The target was the ribonuclease VapC from Spirochaetales.

Target sequence: MIIVLDASAGIEVALSREGAEIYERKIEKASKVITSELYKAETANVLWKYAMAGLLSKEEVQKRLKYCDELIDEYIDISENNEEALNEGIRIKHSVYDLLYLVIARRNGAILLTQDKKLKTIAKEIGVEIE

Starting binder, a nanobody numbered sequentially along its chain: EVQLVESGGGLVQPGGSLRLSCTTSTSGIILDGVGWYRQAPGKQRELVASITRSGTTNYADSMKGRFTISRDNARNTVFLEMNNLTTEDTAVYYCNALYLNSSFDLLDYWGQGTQVTVSS

A model of the two together, with the target as the first chain:
Amino acid sequence: MIIVLDASAGIEVALSREGAEIYERKIEKASKVITSELYKAETANVLWKYAMAGLLSKEEVQKRLKYCDELIDEYIDISENNEEALNEGIRIKHSVYDLLYLVIARRNGAILLTQDKKLKTIAKEIGVEIE
Amino acid sequence: EVQLVESGGGLVQPGGSLRLSCTTSTSGIILDGVGWYRQAPGKQRELVASITRSGTTNYADSMKGRFTISRDNARNTVFLEMNNLTTEDTAVYYCNALYLNSSFDLLDYWGQGTQVTVSS
């Protein structure tokens, strides 16, 4: 099976949060883990927020960012999905950022791993299987 | 909404010890970080110690070695063990919690504070 890992799921694994074990099992069984290039910016920004809050040192942030990257087998260029994400976003009134991961999952017949309740709701609306 | 309740403050003599507790009201949510801050009259609020979800701790330099932060995830409680207290440790101690939600908003929550008074 192919999975899409969004930034929330990536952070979940990289920081060993409650959902990490379930996602790790799915990743282990997957034939391929893919995501949007947006994941790079979003995971970095999340870790930056942790550092600014005093929750992680600079060294730990760098280590966790590398781990987020290591979870991914292939990054999908935003330009490959940008137009479909825009069109769906207009139709169902959600942001392009939300739709980028979902469109990748739909195009690849992939299961989306996410902690984001909004993405889970949208996934049901557009026929994307979620974990 | 997260609610934080501090306990364990009080009056103690110099050289004494106190254990502060911070209990969260939320079930099903484990906070990304919990910290203790303190504010003495007329001074700015300062970090004392923090602990992440994974157990990584951070201490202000002046507190290291005297104070210990720990957490009990089963009881949604974070503790601050304070040893060798001096009058300079007199302050209101606040529990702070940080939670990064699924929209990547960093939410912070504060308790009402518990008074620690170190006096002979």

None of these binders was made or assayed, so every structure and binding outcome is a computed prediction.

## Trial 1: T52I

With T52I in CDR2, the binder was predicted to be far tighter than the starting design. The threonine had rested against the target's L55, and the isoleucine kept that partner. Around it, binder residues S50 and N58 gained hydrogen bonds to the backbone of target G54, and binder T56 came against target L56.

Isoleucine is branched like threonine but has no hydroxyl, which makes it a more natural neighbour for a leucine. The improved nonpolar match probably seated this part of CDR2 more closely. The variant became the current lead.

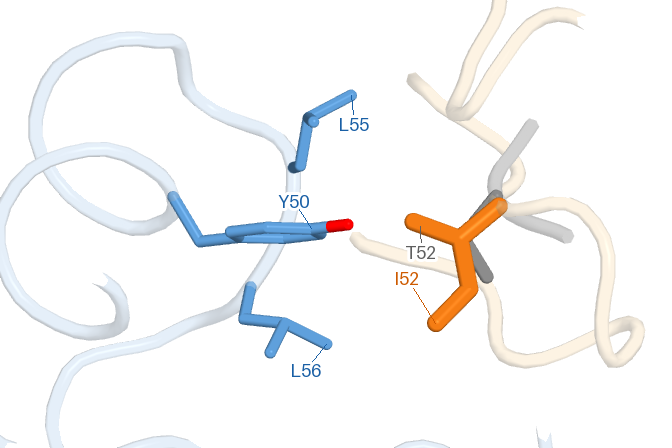
T52I beside target residues Y50, L55 and L56, with the old side chain in gray, the new one in orange and the target's residues in blue. Only one of the repeated predictions is pictured each time, with dashes for its possible hydrogen bonds; only those that persist from model to model count as bonds in the text.

## Trial 2: S102T

What S102T produced, in CDR3, was essentially unaltered predicted binding. In the current lead the serine only grazed the target's D116, and the threonine made fuller contact with it. An extra methyl group has little to offer a charged carboxylate, which may be why the closer contact brought no benefit. The edit was not kept.

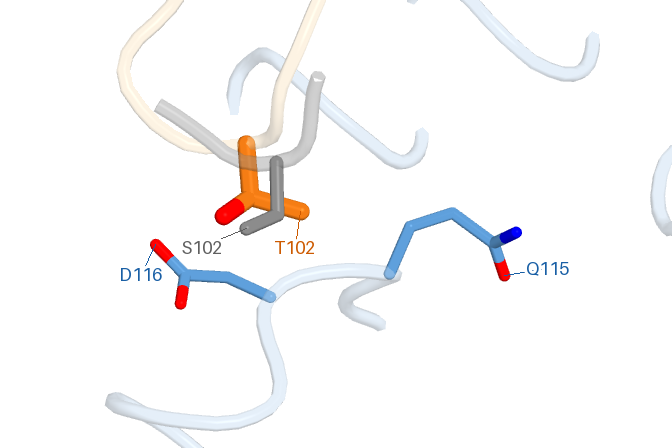
S102T with target residues Q115 and D116.

## Trial 3: S54I, L100Y, S102P and F104I

Following S54I in CDR2 and L100Y, S102P and F104I in CDR3, the target was expected to be bound far worse than by the current lead. The variant could not be placed reliably, so its contacts were unknown.

Binder residues S54, L100 and S102 had touched the target only lightly. F104 was more involved, lying against target A7, S8 and V46 while its backbone hydrogen-bonded to target K49. A branched residue there, a proline nearby or a bulky ring at position 100 could each have distorted CDR3, but their effects could not be separated. All were discarded.

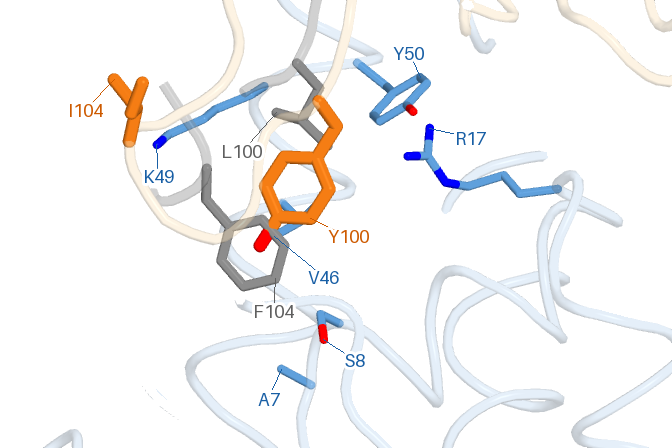
L100Y and F104I with target residues A7, S8, R17, V46, K49 and Y50.

## Trial 4: V34L, I52L, F104Y and D105T

When V34L in CDR1, I52L in CDR2, and F104Y and D105T in CDR3 were introduced, modelled binding weakened greatly. Binder position 34 lost its faint contact with target L55, while position 105 still just brushed target K49. The new L52 reached target Y50 and L56 as well as L55. The new Y104 hydrogen-bonded to the backbone of target S8 and met I11, but left A7.

Elsewhere, the salt bridge from binder R53 to target E18 disappeared, as did the contact between binder T56 and target L56. The new contacts evidently did not compensate for what was disturbed, although no single edit could be blamed. The current lead stood.

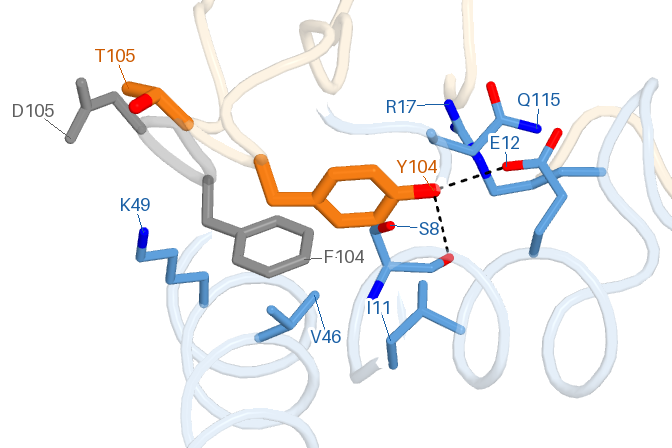
F104Y and D105T among target residues including S8, I11, V46 and K49.

## Trial 5: L100I

The CDR3 edit L100I gave a predicted loss of affinity. The leucine had made glancing contacts with the target's R17, V46 and Y50, whereas the isoleucine settled against Y50 alone. Binder I52 gained contact with target L56, but binder R53 no longer lay against target R17.

The two side chains are equal in size and similarly hydrophobic, so shape was the likely cause. Moving the branch next to the backbone may have suited this loop less well. Leucine was retained.

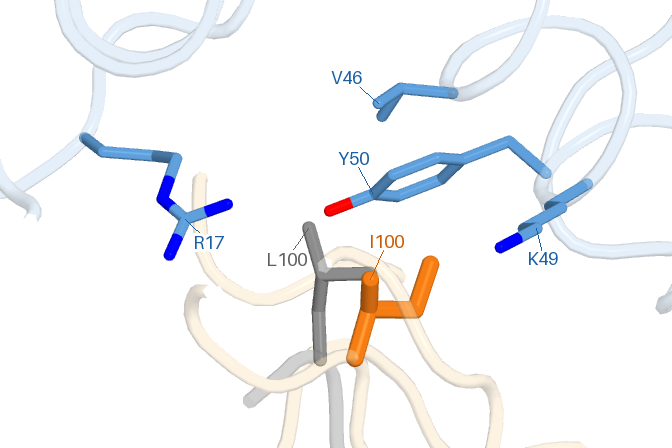
L100I with target residues R17, V46, K49 and Y50.

## Trial 6: I30G, L100V, F104Y and D105N

With I30G in CDR1 and L100V, F104Y and D105N in CDR3, the binder was likely to be far looser than the current lead. No dependable binding arrangement emerged.

The edits removed the side chain that had skimmed target E18, shortened the one near target R17, V46 and Y50, added a hydroxyl to the ring beside target V46, and neutralized a charge near target K49. Valine branches next to the backbone as isoleucine does, so it may have repeated the difficulty of trial 5, but the other edits could equally have mattered. None was carried forward.

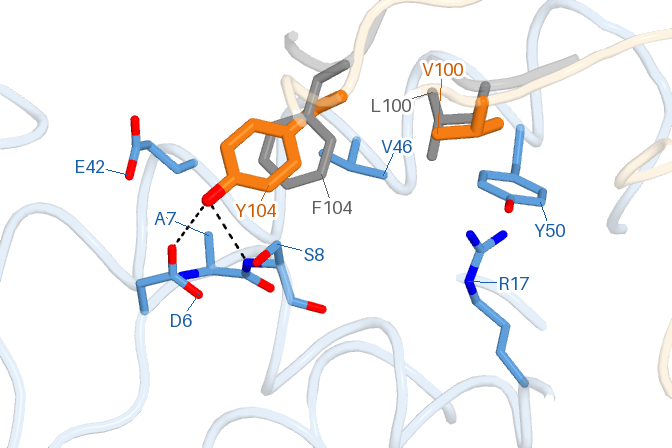
F104Y and L100V among target residues including A7, S8, R17, V46 and Y50.

## Trial 7: D32S, L98F, L100N and L106T

D32S in CDR1, together with L98F, L100N and L106T in CDR3, produced much weaker predicted binding. The variant's position on the target was too uncertain for contacts to be read.

Binder D32 had formed a salt bridge with target R17 and a hydrogen bond with target Y50, and serine could not supply the charge. Binder L98 had lain against target A53 and L55, and binder L106 against target K49. The set enlarged the first of these leucines and made positions 100 and 106 polar. Losing both a charge pair and nonpolar surface was a plausible cause, though no edit was isolated. The set was dropped.

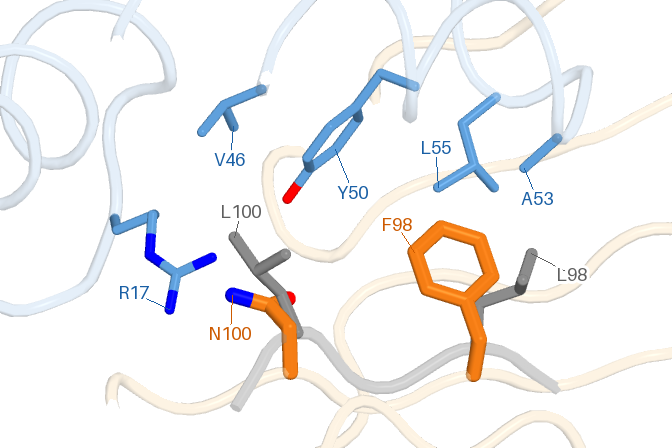
L98F and L100N, with the variant laid onto the earlier design's pose, beside target residues R17, V46, Y50, A53 and L55.

## Trial 8: D32L

After D32L in CDR1, the target was predicted to be held far less well than by the current lead. This edit alone left the model without a credible complex. Leucine resembles aspartate in outline, but it can neither pair with the charge of target R17 nor accept a hydrogen bond from target Y50. The carboxylate therefore appeared to anchor the binder, and D32 stayed.

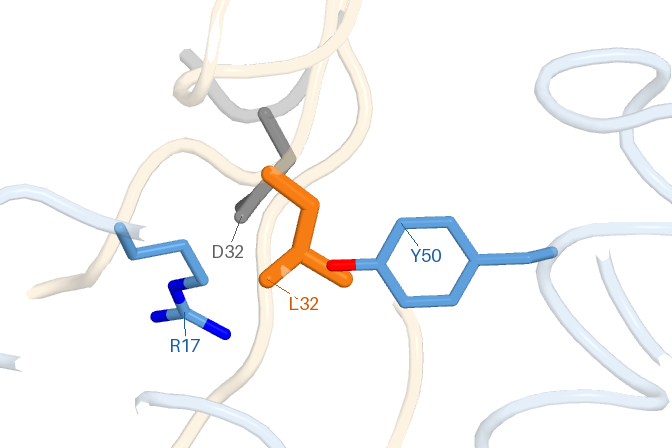
D32L with target residues R17 and Y50.

## Trial 9: S50K, S102G, F104Y and D105E

Introducing S50K in CDR2 and S102G, F104Y and D105E in CDR3 sharply weakened computed binding. Binder S50 had touched target L55 and hydrogen-bonded to the backbone of G54; the lysine bonded to the backbone of target A53 instead. Binder Y37, in the framework, lost its own bond to that backbone, and binder T56 lost its contacts with target L56 and R64.

In CDR3, Y104 gained hydrogen bonds to the backbone of target A7 and S8, and L100 gained a backbone bond to target R17 and firmer contact with Y50. G102 and E105 remained peripheral. The long lysine may have upset the fit around CDR2, outweighing those gains, but it was never tried alone. The current lead was unchanged.

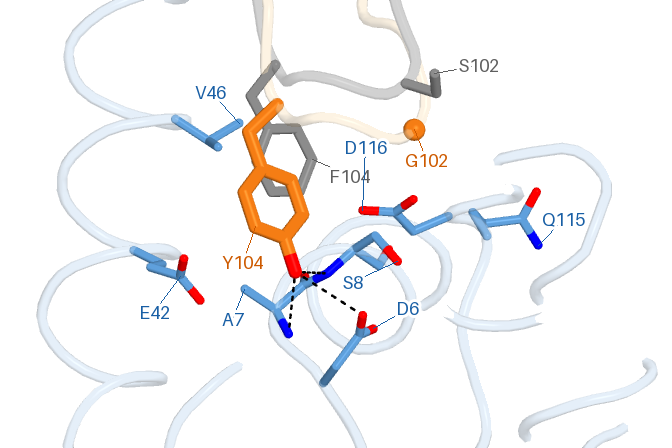
F104Y and S102G among target residues including A7, S8, E42, V46, Q115 and D116.

## Trial 10: T56D

For T56D in CDR2, the prediction was a drop in affinity. The threonine had rested against the target's L56 and E60 and hydrogen-bonded to its R64. The aspartate formed a salt bridge with R64, but it gave up the nonpolar contact and put a negative charge close to E60. Repulsion and poorer packing probably cost more than the salt bridge returned. The edit was set aside.

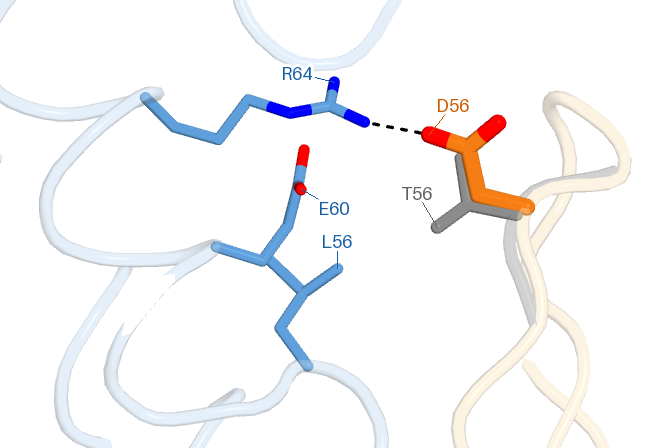
T56D with target residues L56, E60 and R64.

## Trial 11: L98F

With L98F in CDR3, the binder was predicted to be tighter than the current lead. The phenylalanine met the same target residues as the leucine, A53 and L55, and its broader ring probably covered this nonpolar patch better. Binder I52 gained contact with target L56, and binder L100 closed in on target R17 and V46.

The hydrogen bond from binder D32 to target Y50 and the salt bridge from binder R53 to target E18 were lost, suggesting that neither was essential. L98F had also been part of trial 7, where its companions apparently masked its value. This variant became the current lead.

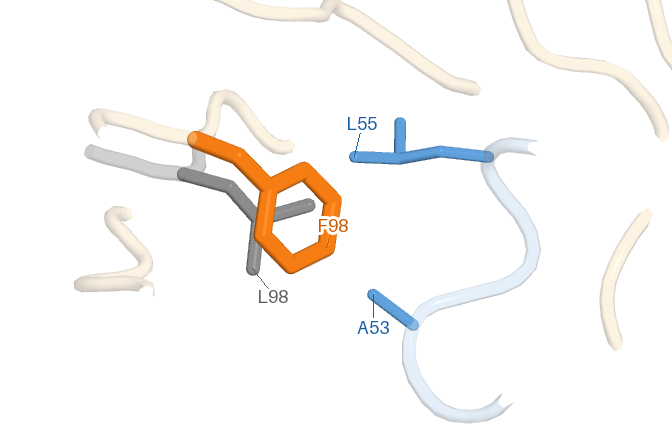
L98F with target residues A53 and L55.

## Trial 12: L106I

The result of L106I, in CDR3, was weaker predicted binding. In the current lead the leucine lay against the target's K49 and Y50, but the isoleucine reached only K49. Binder L100 also lost contact with target R17.

The polar links lost in trial 11 returned, and binder S54 gained a hydrogen bond to the backbone of target L15, yet these did not compensate. Leucine's shape seemed better suited to this site, and it was kept.

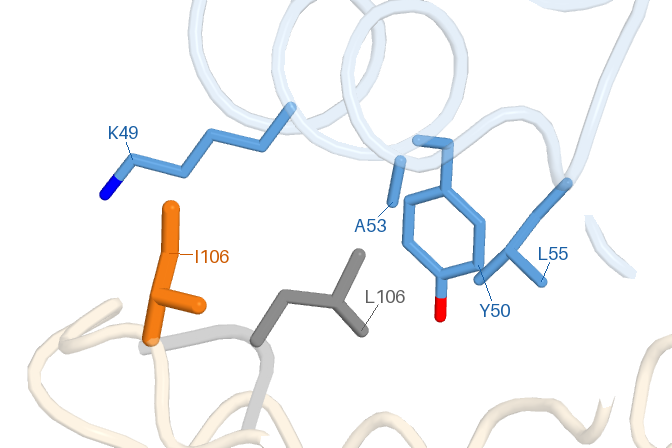
L106I with target residues K49, Y50, A53 and L55.

## Trial 13: V34S, I52Y, T56K and N58F

Following V34S in CDR1 and I52Y, T56K and N58F in CDR2, the target was expected to be bound much more poorly. The modelling gave no trustworthy placement for the variant.

Binder V34 had been marginal, but I52 had fitted against target Y50, L55 and L56, and N58 had hydrogen-bonded to the backbone of target G54. Aromatic rings at both positions may have crowded this region, while lysine at binder position 56 would have brought a positive charge near target R64. These possibilities could not be told apart, and none of the edits was adopted.

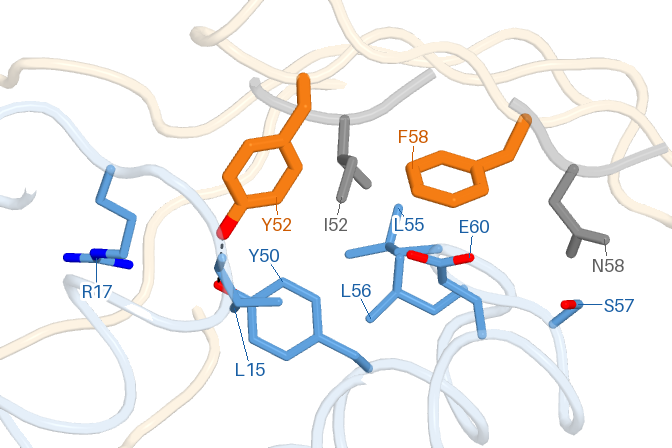
I52Y and N58F among target residues including Y50, L55, L56, S57 and E60.

## Trial 14: S102G

When S102G was introduced into CDR3, modelled binding stayed about the same. The serine's slight contact with target D116 vanished, and the glycine found no consistent partner. Together with trial 2, this suggested that the side chain here contributed little. The current lead kept its serine.

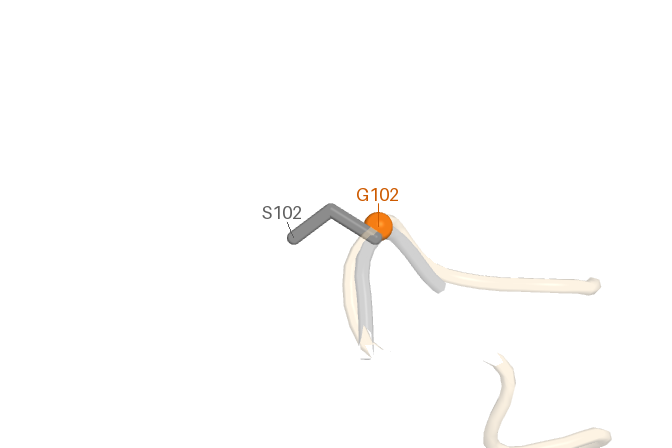
S102G, with no target residue close enough to be drawn.

## Trial 15: D32Y

D32Y in CDR1 brought a large predicted loss of affinity, and no convincing complex was found. In the current lead, the aspartate had lost its bond to target Y50 but retained the salt bridge with target R17. Tyrosine can form hydrogen bonds, but it is bulky and uncharged. Its result, like that of leucine, pointed to a need for the compact negative charge. D32 remained.

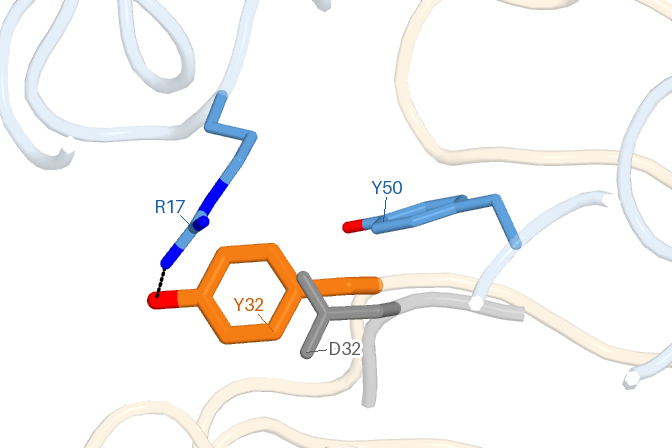
D32Y with target residues R17 and Y50.

## Trial 16: L106E

With L106E in CDR3, the binder was likely to be looser than the current lead. The glutamate stayed against target K49 and formed a salt bridge with it, but lost leucine's contact with target Y50. Binder L100 drew away from target R17 and V46, and binder R53 from R17. Binder D32 regained its contact with target Y50, and R53 its bridge to target E18.

A salt bridge near the surface competes with water, and this one apparently could not replace the nonpolar fit. The edit was not kept.

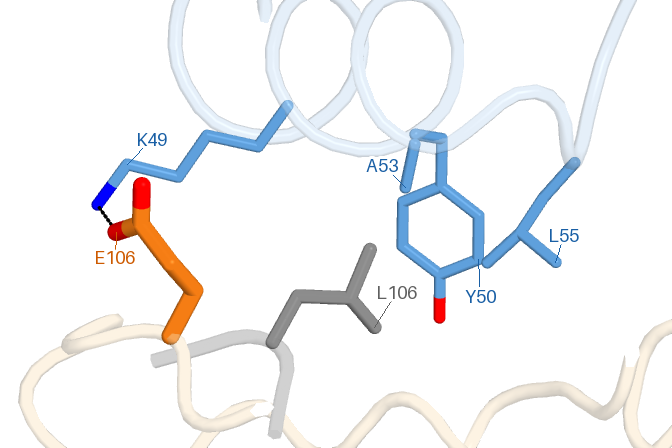
L106E with target residues K49, Y50, A53 and L55.

## Trial 17: L106W

What L106W produced, in CDR3, was a decline in predicted binding. The tryptophan kept leucine's contacts with target K49 and Y50 and extended to L55, so its own contacts did not explain the result.

The surrounding changes matched those of trial 12, including the separation of binder L100 from target R17. That separation accompanied all three single edits at position 106, hinting that leucine helped hold CDR3 in a favorable arrangement. The current lead stood.

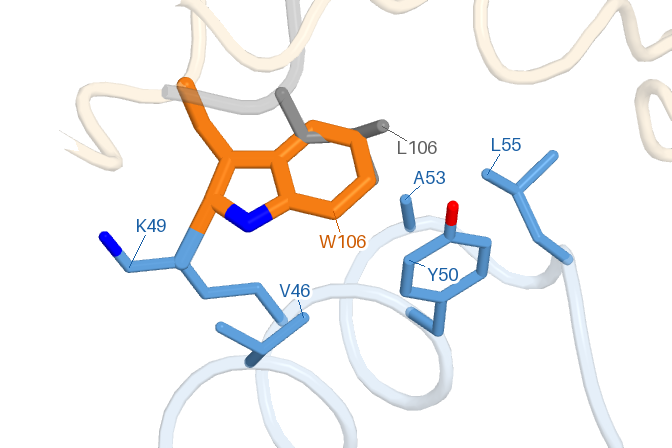
L106W with target residues V46, K49, Y50, A53 and L55.

## Trial 18: I30T, R53Y, T56V and F104L

After I30T in CDR1, R53Y and T56V in CDR2, and F104L in CDR3, the target was predicted to be bound better than by the current lead. Binder I30 had only skimmed target E18, whereas the threonine hydrogen-bonded to it. Binder R53 had held a positive charge beside target R17; the tyrosine lay against both R17 and E18 without that repulsion.

Binder V56 kept contact with target E60 but gave up L56 and the hydrogen bond to R64, and binder N58 slipped away from target L56 and S57. Binder L104 preserved the phenylalanine's contacts with target A7, S8 and V46 and the backbone bond to K49. A better match to R17 and E18 was a plausible source of the gain, though no edit could be credited alone. All four were carried forward.

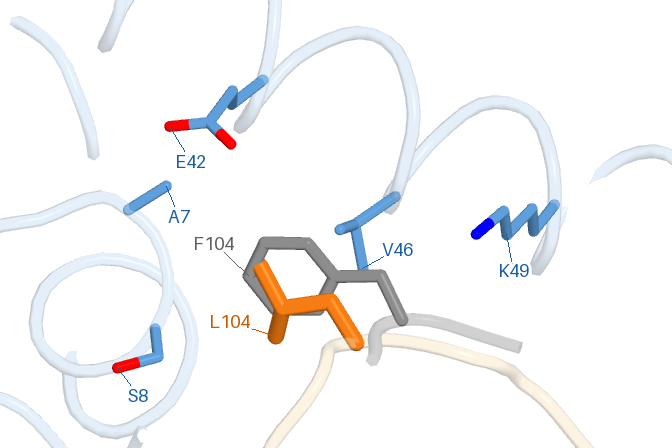
F104L with target residues A7, S8, E42, V46 and K49.

## The resulting design

The trial 18 variant was the best overall, carrying I30T, T52I, R53Y, T56V, L98F and F104L. It was predicted to bind far better than the starting design, through a confidently modelled interface.

Final sequence: EVQLVESGGGLVQPGGSLRLSCTTSTSGITLDGVGWYRQAPGKQRELVASIIYSGVTNYADSMKGRFTISRDNARNTVFLEMNNLTTEDTAVYYCNAFYLNSSLDLLDYWGQGTQVTVSS

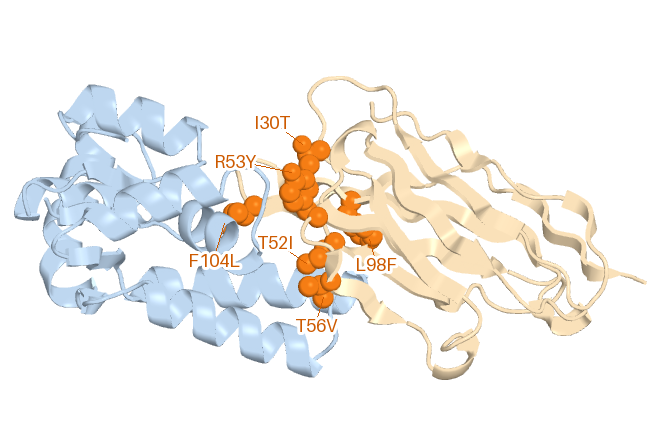
The whole final complex, with the target in pale blue, the binder in pale orange and the side chains that differ from the start as orange spheres.

## What the target asked of a binder

The predictions favored nonpolar cover for the target's Y50, A53, L55 and L56, supplied by isoleucine at binder position 52 and phenylalanine at 98. Beside these, binder Y37, S50 and N58 hydrogen-bonded to the backbone of target A53 and G54. Aspartate at binder position 32, paired with target R17, appeared indispensable.

In CDR3 the predictions favored leucine at 100, against target R17 and V46, and at 106, against target K49 and Y50. Leucine or phenylalanine served at 104, beside target A7, S8 and V46, while position 102 accepted serine, threonine or glycine. Threonine at binder position 30, tyrosine at 53 and valine at 56 were supported only as part of a group.

The predictions argued against removing the charge at binder position 32, placing a negative charge at 56 next to target E60, or replacing the leucines at 100 and 106, even with isoleucine. Tyrosine at 104 appeared only in poorly performing combinations and was never assessed alone. Added salt bridges and hydrogen bonds tended not to help when they came at the expense of a close nonpolar fit.